# Tuning a nanobody against a UPF0033 domain

The surface this nanobody covers is one face of a helix and the strands beside it, where a glutamate sits among mostly nonpolar side chains. It belongs to a UPF0033 domain-containing protein from Pseudomonadota.

Target sequence: MGLFGGKKQTATPATASQVALDDGRSVNVDEWVDCLGDSCPRPQLMTKKALGKAASGQIVGVKIDNPTSYEAVLAMLPELGGTLLGSPKGERGWQVVIRRN

Starting nanobody: QVQLQESGGGLVQAGGSLRLSCAASGRSIIFYVMGWYRQAPGKERELVATIRPSGSTKYADSVRGRFTIARDNAKNTVYLQMNSLNPEDTAVYYCNAKALGYIEPESYDYWGQGTQVTVSS

Structure prediction before any mutation:
Amino acid sequence: MGLFGGKKQTATPATASQVALDDGRSVNVDEWVDCLGDSCPRPQLMTKKALGKAASGQIVGVKIDNPTSYEAVLAMLPELGGTLLGSPKGERGWQVVIRRN
Amino acid sequence: QVQLQESGGGLVQAGGSLRLSCAASGRSIIFYVMGWYRQAPGKERELVATIRPSGSTKYADSVRGRFTIARDNAKNTVYLQMNSLNPEDTAVYYCNAKALGYIEPESYDYWGQGTQVTVSS
Repeated sequence: MGLFGGKKQTATPATASQVALDDGRSVNVDEWVDCLGDSCPRPQLMTKKALGKAASGQIVGVKIDNPTSYEAVLAMLPELGGTLLGSPKGERGWQVVIRRN
Repeated sequence: QVQLQESGGGLVQAGGSLRLSCAASGRSIIFYVMGWYRQAPGKERELVATIRPSGSTKYADSVRGRFTIARDNAKNTVYLQMNSLNPEDTAVYYCNAKALGYIEPESYDYWGQGTQVTVSS
């Protein structure tokens, strides 16, 4: 599983994987985690699980609509080895966009 | 290790308005509960307003309805819009960042140097 695998692909399944960040960048999310309607601790646990499975450089997006869970996930990211790229609002709540270090 | 720099203070007549800015560097403010505190001569430092990463705000009773805290994550800056100022608002205003949980052990609060607001009657 190489760092350059995604750049050699010629076809993209493109099911709404791209997210516009607040700073004007657009990123493609490799894995979505749906935590809408969840309370603590499920968003934290699911985020940890997804980051643990992701390869370095992969982008994980987490959909969260509970404010307490959103803040808890943000607080965990350094310890989980994730870099926050942004957390733009979605249709509901936040789309927390994280690059696996 | 966030560093905070306040600006926008000054002398203003009662009934006037000012907007304070707090520019942060070193770390993104999205990881902090950001706040404004003030200290008048001879008084203890007191909370004015806070804003959480979620956008939830809290205000001191003395400023509710007159002051508005806002954050701009892309500019890494927090603002305090102060309207209907009165002489009792005269103080040094300090920006504060309080880390969320595991971000920075042992050092919860970071403070700016302060900006003077003076409201004359």

Every structure and binding outcome here comes from prediction, with nothing measured. Residues are numbered sequentially along each chain, not by an antibody scheme. Each round mutates the current lead, the best design so far, and is judged against it.

## Round 1: L100K

The binder's L100, in CDR3, rests against A75 on the target helix.

Q: Quick check on L100K: predicted gain, loss, or wash?

A: A large loss. The variant has no reliable bound position, probably because a charged lysine suits this nonpolar spot poorly. L100 stays.

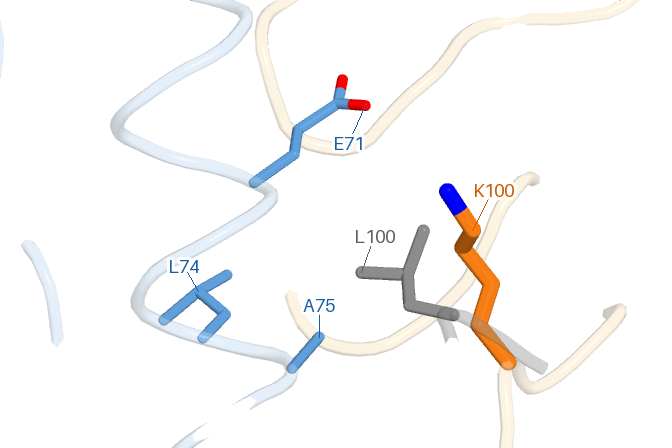
L100K, with the old side chain in gray, the new one in orange, and target E71, L74 and A75 in blue. Each close-up shows one of several predicted models, with close polar atoms joined by dashes; only those that persist from model to model count as bonds in the text.

## Round 2: S54M

In CDR2, S54 touches target P67, E71 and W94, and hydrogen bonds to E71 through both backbone and side chain.

Q: How is S54M expected to change binding?

A: It erodes predicted binding badly, and no convincing complex emerges. Methionine removes the hydroxyl and adds bulk, and either could be responsible. The lead keeps serine.

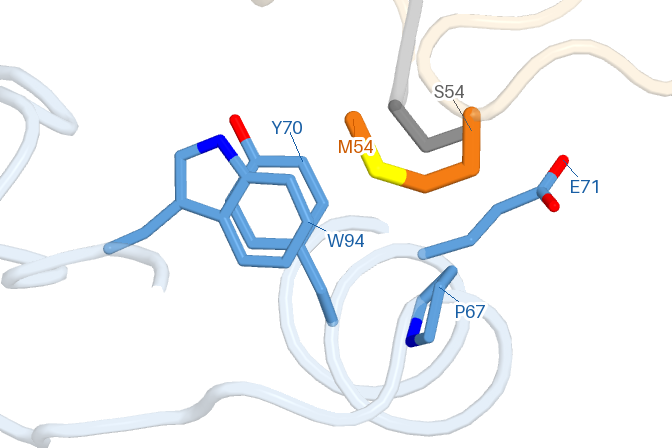
S54M beside target P67, Y70, E71 and W94.

## Round 3: S54G

The same serine, hydrogen bonded to target E71, now becomes glycine.

Q: Does S54G make a better or a worse predicted binder?

A: A far worse one, with no dependable placement, so it is dropped. Glycine cannot crowd anything, which suggests that the missing hydroxyl is a problem it shares with methionine.

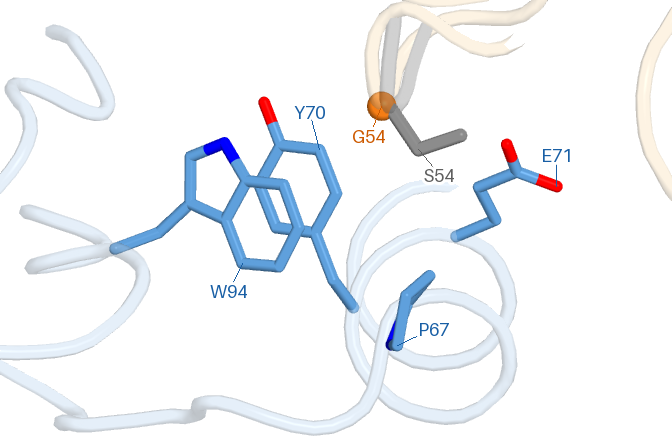
S54G laid onto the earlier design's pose, with target P67, Y70, E71 and W94.

## Round 4: I103M

The CDR3 residue I103 lies against target A75 and P78.

Q: Is I103M a computed gain, loss, or wash?

A: A wash, so the lead is unchanged. Methionine makes no lasting contact with the target, implying that the isoleucine's contacts contribute little.

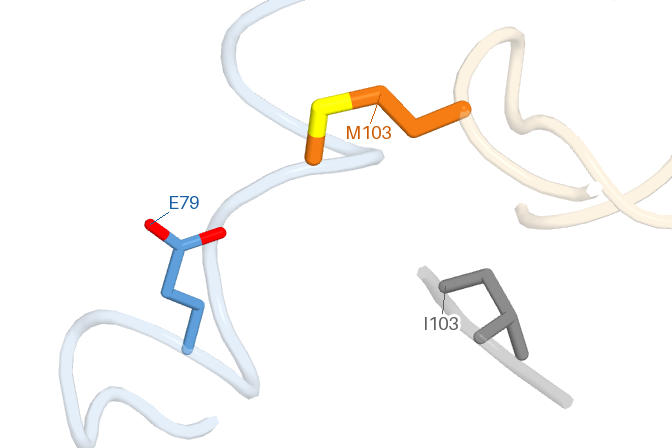
I103M with target E79, the old binder laid onto the new pose.

## Round 5: L100K+G101A

In CDR3, L100 leans on target A75, which the neighboring G101 only grazes.

Q: What does L100K+G101A do to modelled binding?

A: It weakens it sharply, leaving no trustworthy bound arrangement. Lysine alone already does that, so alanine offers no evident rescue and its own effect is unknown. Neither is kept.

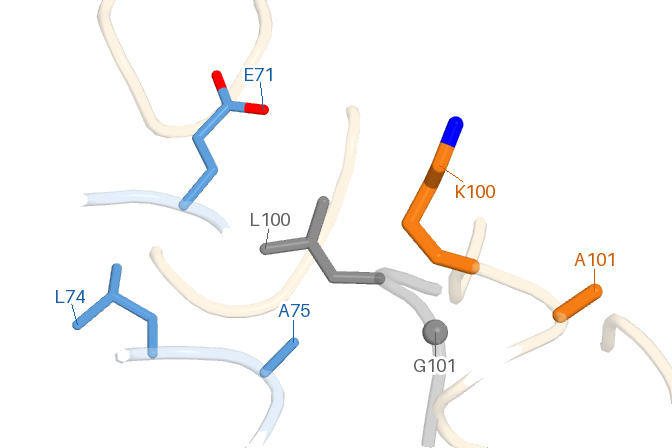
L100K+G101A near target E71, L74 and A75.

## Round 6: R52L

R52 in CDR2 lies against target E71 and forms a salt bridge with it.

Q: Would you expect a better or a worse binder from R52L?

A: The prediction is far worse, with no clear docking position. Leucine cannot pair with the glutamate's negative charge, so losing the salt bridge is the likely cause. R52 stays.

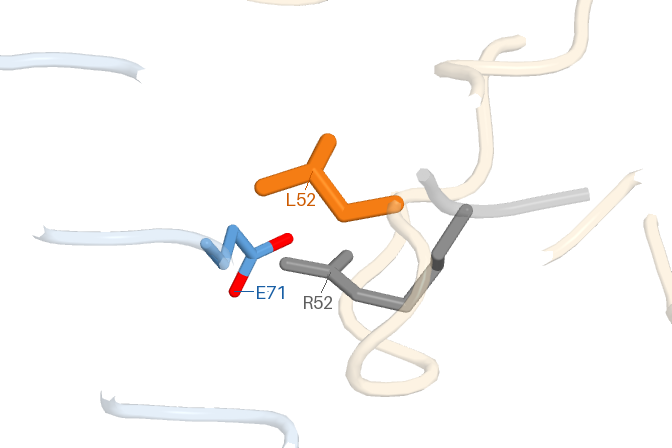
R52L next to target E71.

## Round 7: A99P

The binder's A99, in CDR3, has no regular contact with the target.

Q: Gain, loss, or wash for A99P?

A: A predicted gain, and this becomes the current lead. Proline makes no regular contact either, and binder F31 loses its contact with target L74. The contacts don't explain the gain, though proline may stiffen the loop in a useful shape.

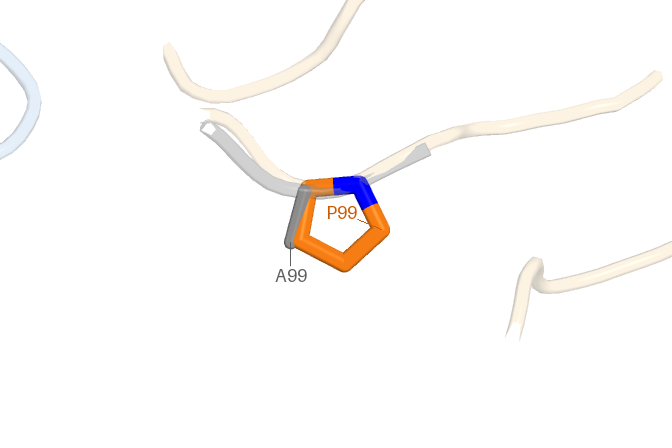
A99P, with no target residue close enough to draw.

## Round 8: F31W

In the current lead, F31 of CDR1 sits against L84 on a target strand.

Q: Briefly, how does F31W affect predicted binding?

A: It erodes it severely, and the nanobody cannot be placed with confidence. Tryptophan's larger ring may simply not fit here. The mutation is set aside.

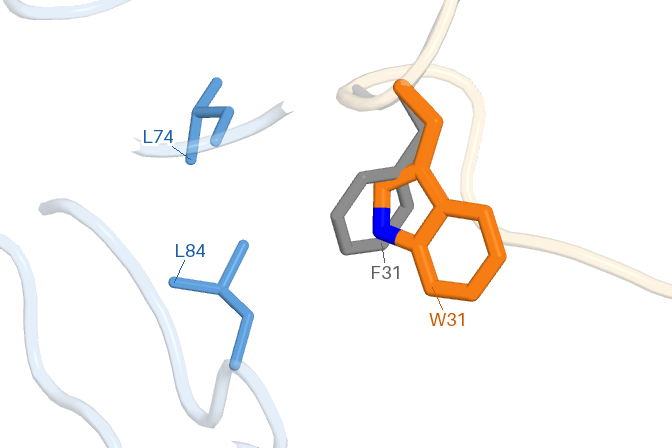
F31W laid onto the earlier design's pose, with target L74 and L84.

## Round 9: I30Y+F31S

The CDR1 neighbors I30 and F31 both touch target L84.

Q: Is the nanobody predicted to bind better or worse with I30Y+F31S?

A: Far worse, so neither carries forward. The nanobody shifts. Its Y30 meets target K89, G93 and W94, hydrogen bonding to the G93 backbone and, through its own backbone, to W94. Its S31 hydrogen bonds to target Y70 and the S87 backbone. Binder L100 gains target L74, while binder P53 loses target E71.

The new hydrogen bonds apparently cannot make up for the original fit, though neither mutation can be blamed alone.

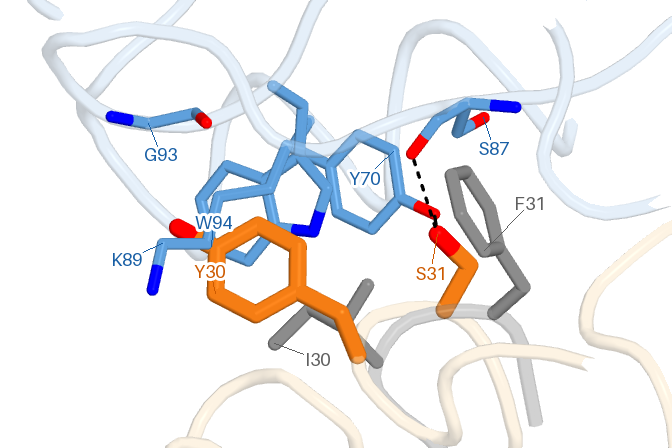
I30Y+F31S with target Y70, S87, K89, G93 and W94, the old binder laid onto the new pose.

## Round 10: Y102G

Y102 sits in CDR3 without a consistent partner on the target.

Q: Quick check on Y102G: gain, loss, or wash?

A: A computed gain, and it joins A99P in the current lead. Glycine has no consistent partner either, so contacts offer no explanation. Perhaps the loop turns more easily with it.

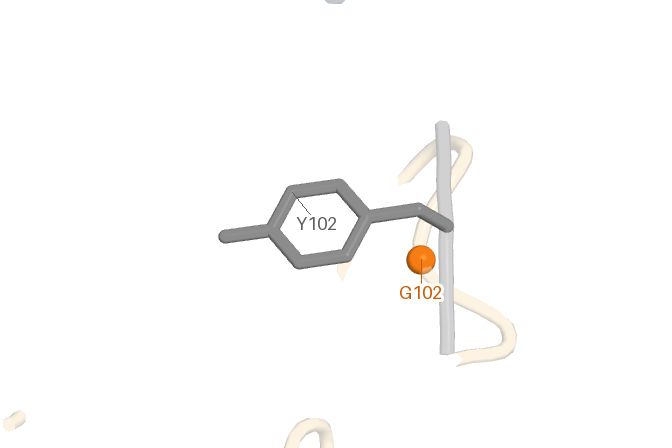
Y102G, with no target residue near enough to show.

## Round 11: L100W

In the current lead, CDR3's L100 nestles against target L74.

Q: How does L100W change the expected binding?

A: It cuts it drastically, and no credible complex results. Tryptophan is hydrophobic like leucine, so size or shape is the likelier problem. L100 remains.

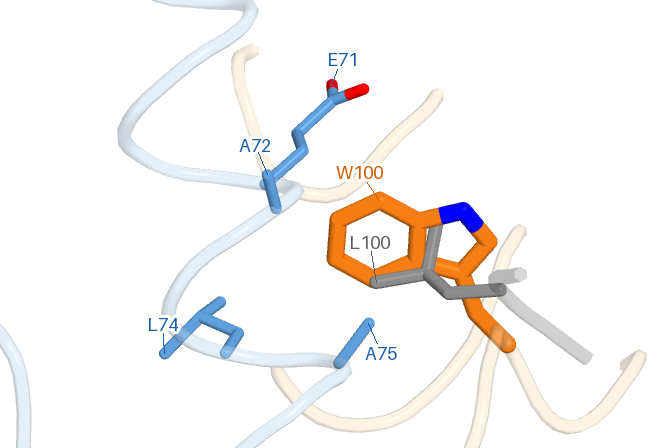
L100W alongside target E71, A72, L74 and A75.

## Round 12: F31L

Back in CDR1, F31 still contacts target L84.

Q: Does F31L turn this into a better or a worse binder?

A: A better one, by prediction, and it is carried forward. Leucine keeps the L84 contact, and binder L100 regains target A75. Together with F31W, this suggests that less bulk here lets the nanobody seat more comfortably.

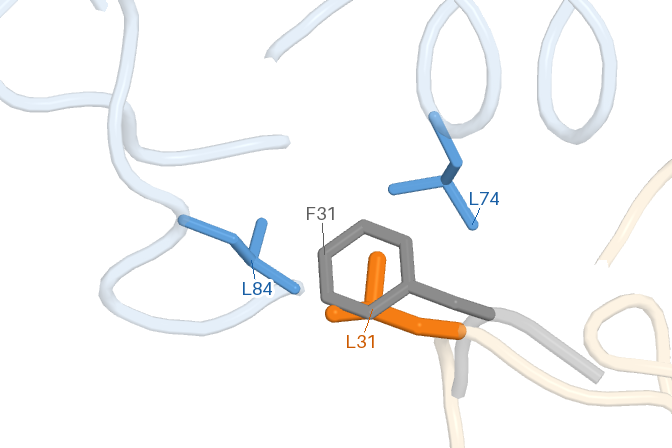
F31L with target L74 and L84.

## Round 13: L100F

The binder's L100 now touches both L74 and A75 on the target helix.

Q: Does L100F come out as a gain, a loss, or a wash?

A: A predicted loss, so leucine stays. Phenylalanine keeps target A75 but trades L74 for E71. A flat ring seems to match this patch less well than a compact, branched side chain.

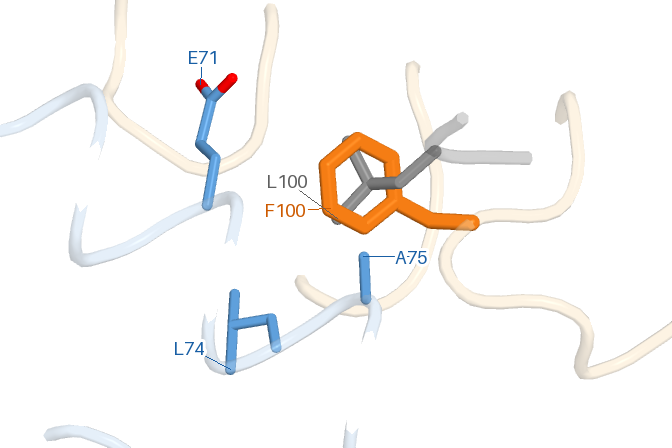
L100F beside target E71, L74 and A75.

## Round 14: S54P

S54 in CDR2 still touches target P67, E71 and W94, with its hydrogen bonds to E71.

Q: In short, what does S54P do to computed binding?

A: It erodes it greatly, gives no settled placement, and is discarded. Proline has neither a hydroxyl nor a backbone NH to donate. Like the methionine and glycine results, this points to serine's hydrogen bonding.

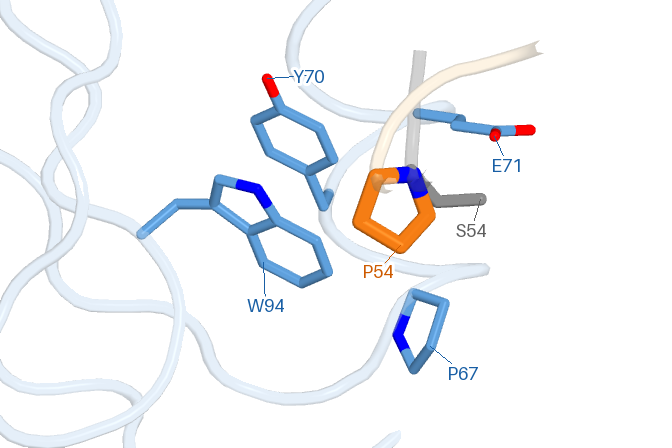
S54P laid onto the earlier design's pose, with target P67, Y70, E71 and W94.

## Round 15: L31G

The CDR1 leucine L31 rests on target L84.

Q: Better or worse: what is predicted for L31G?

A: Neither; it stays comparable, and the lead keeps leucine. Glycine only brushes target L74 and L84. Binder I30 picks up target D22 and G86, while the binder's framework residue A74 loses D22. Avoiding bulk at position 31 may matter more than filling the space, or I30 may compensate.

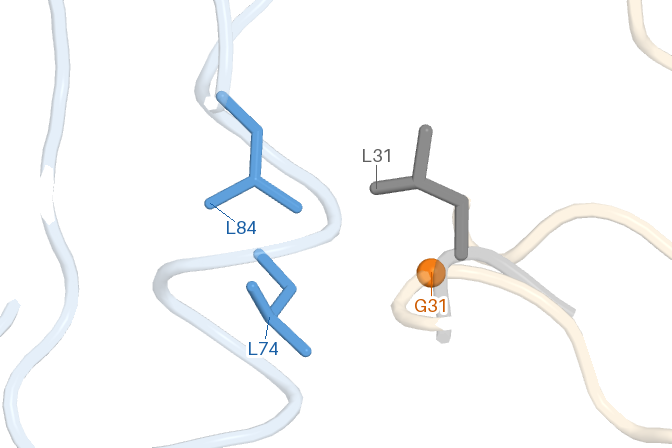
L31G near target L74 and L84.

## Round 16: I30L+I103G

I30 in CDR1 contacts target L84, while I103 in CDR3 by now has no stable contact.

Q: What is the call on I30L+I103G: gain, loss, or wash?

A: A predicted gain, making this the current lead. L30 still meets target L84, and G103 has no stable contact. These unchanged contacts don't explain the improvement, and neither mutation can take the credit alone.

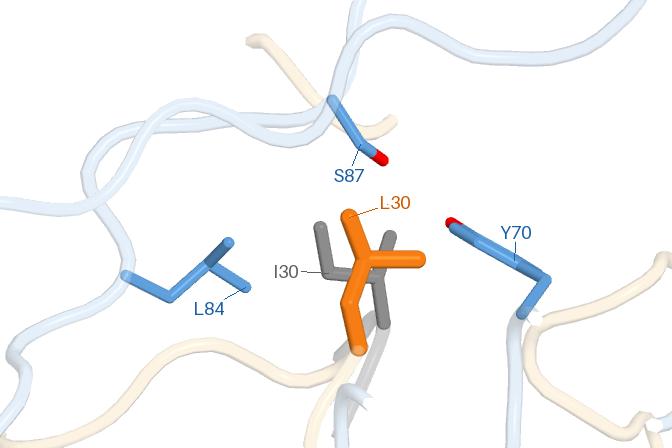
I30L with target Y70, L84 and S87.

## The final design: I30L+F31L+A99P+Y102G+I103G

The best design overall is predicted to bind far better than the start, with a confidently modelled interface.

Final sequence: QVQLQESGGGLVQAGGSLRLSCAASGRSILLYVMGWYRQAPGKERELVATIRPSGSTKYADSVRGRFTIARDNAKNTVYLQMNSLNPEDTAVYYCNAKPLGGGEPESYDYWGQGTQVTVSS

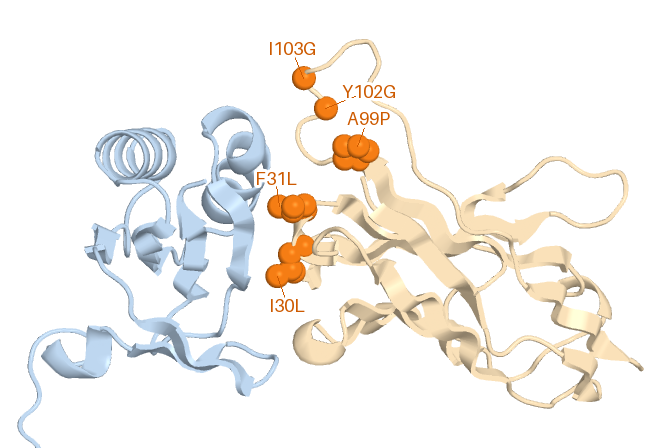
The whole final complex, with the target in pale blue, the binder in pale orange, and side chains that differ from the start as orange spheres.

## What this target wants

The predictions favor a polar grip on target E71, with a salt bridge from binder R52 and hydrogen bonds from binder S54, which also touches target W94. Every replacement tried at these two positions is heavily disfavored. Between them, binder P53 lies against target E71 and L74.

Around that grip, they favor medium-sized aliphatic side chains. Binder L100 covers target L74 and A75, binder L31 meets L74 and L84, and binder L30 meets L84, although position 31 also tolerates glycine. Framework residues N73 and A74 touch target D22, but their importance is untested.

Positions without steady contacts count too. In CDR3, the predictions favor proline at 99 and glycine at 102, plus glycine at 103 when paired with I30L. They argue against lysine or aromatic rings at 100, tryptophan at 31, the I30Y+F31S pair, and giving up the polar contacts to target E71.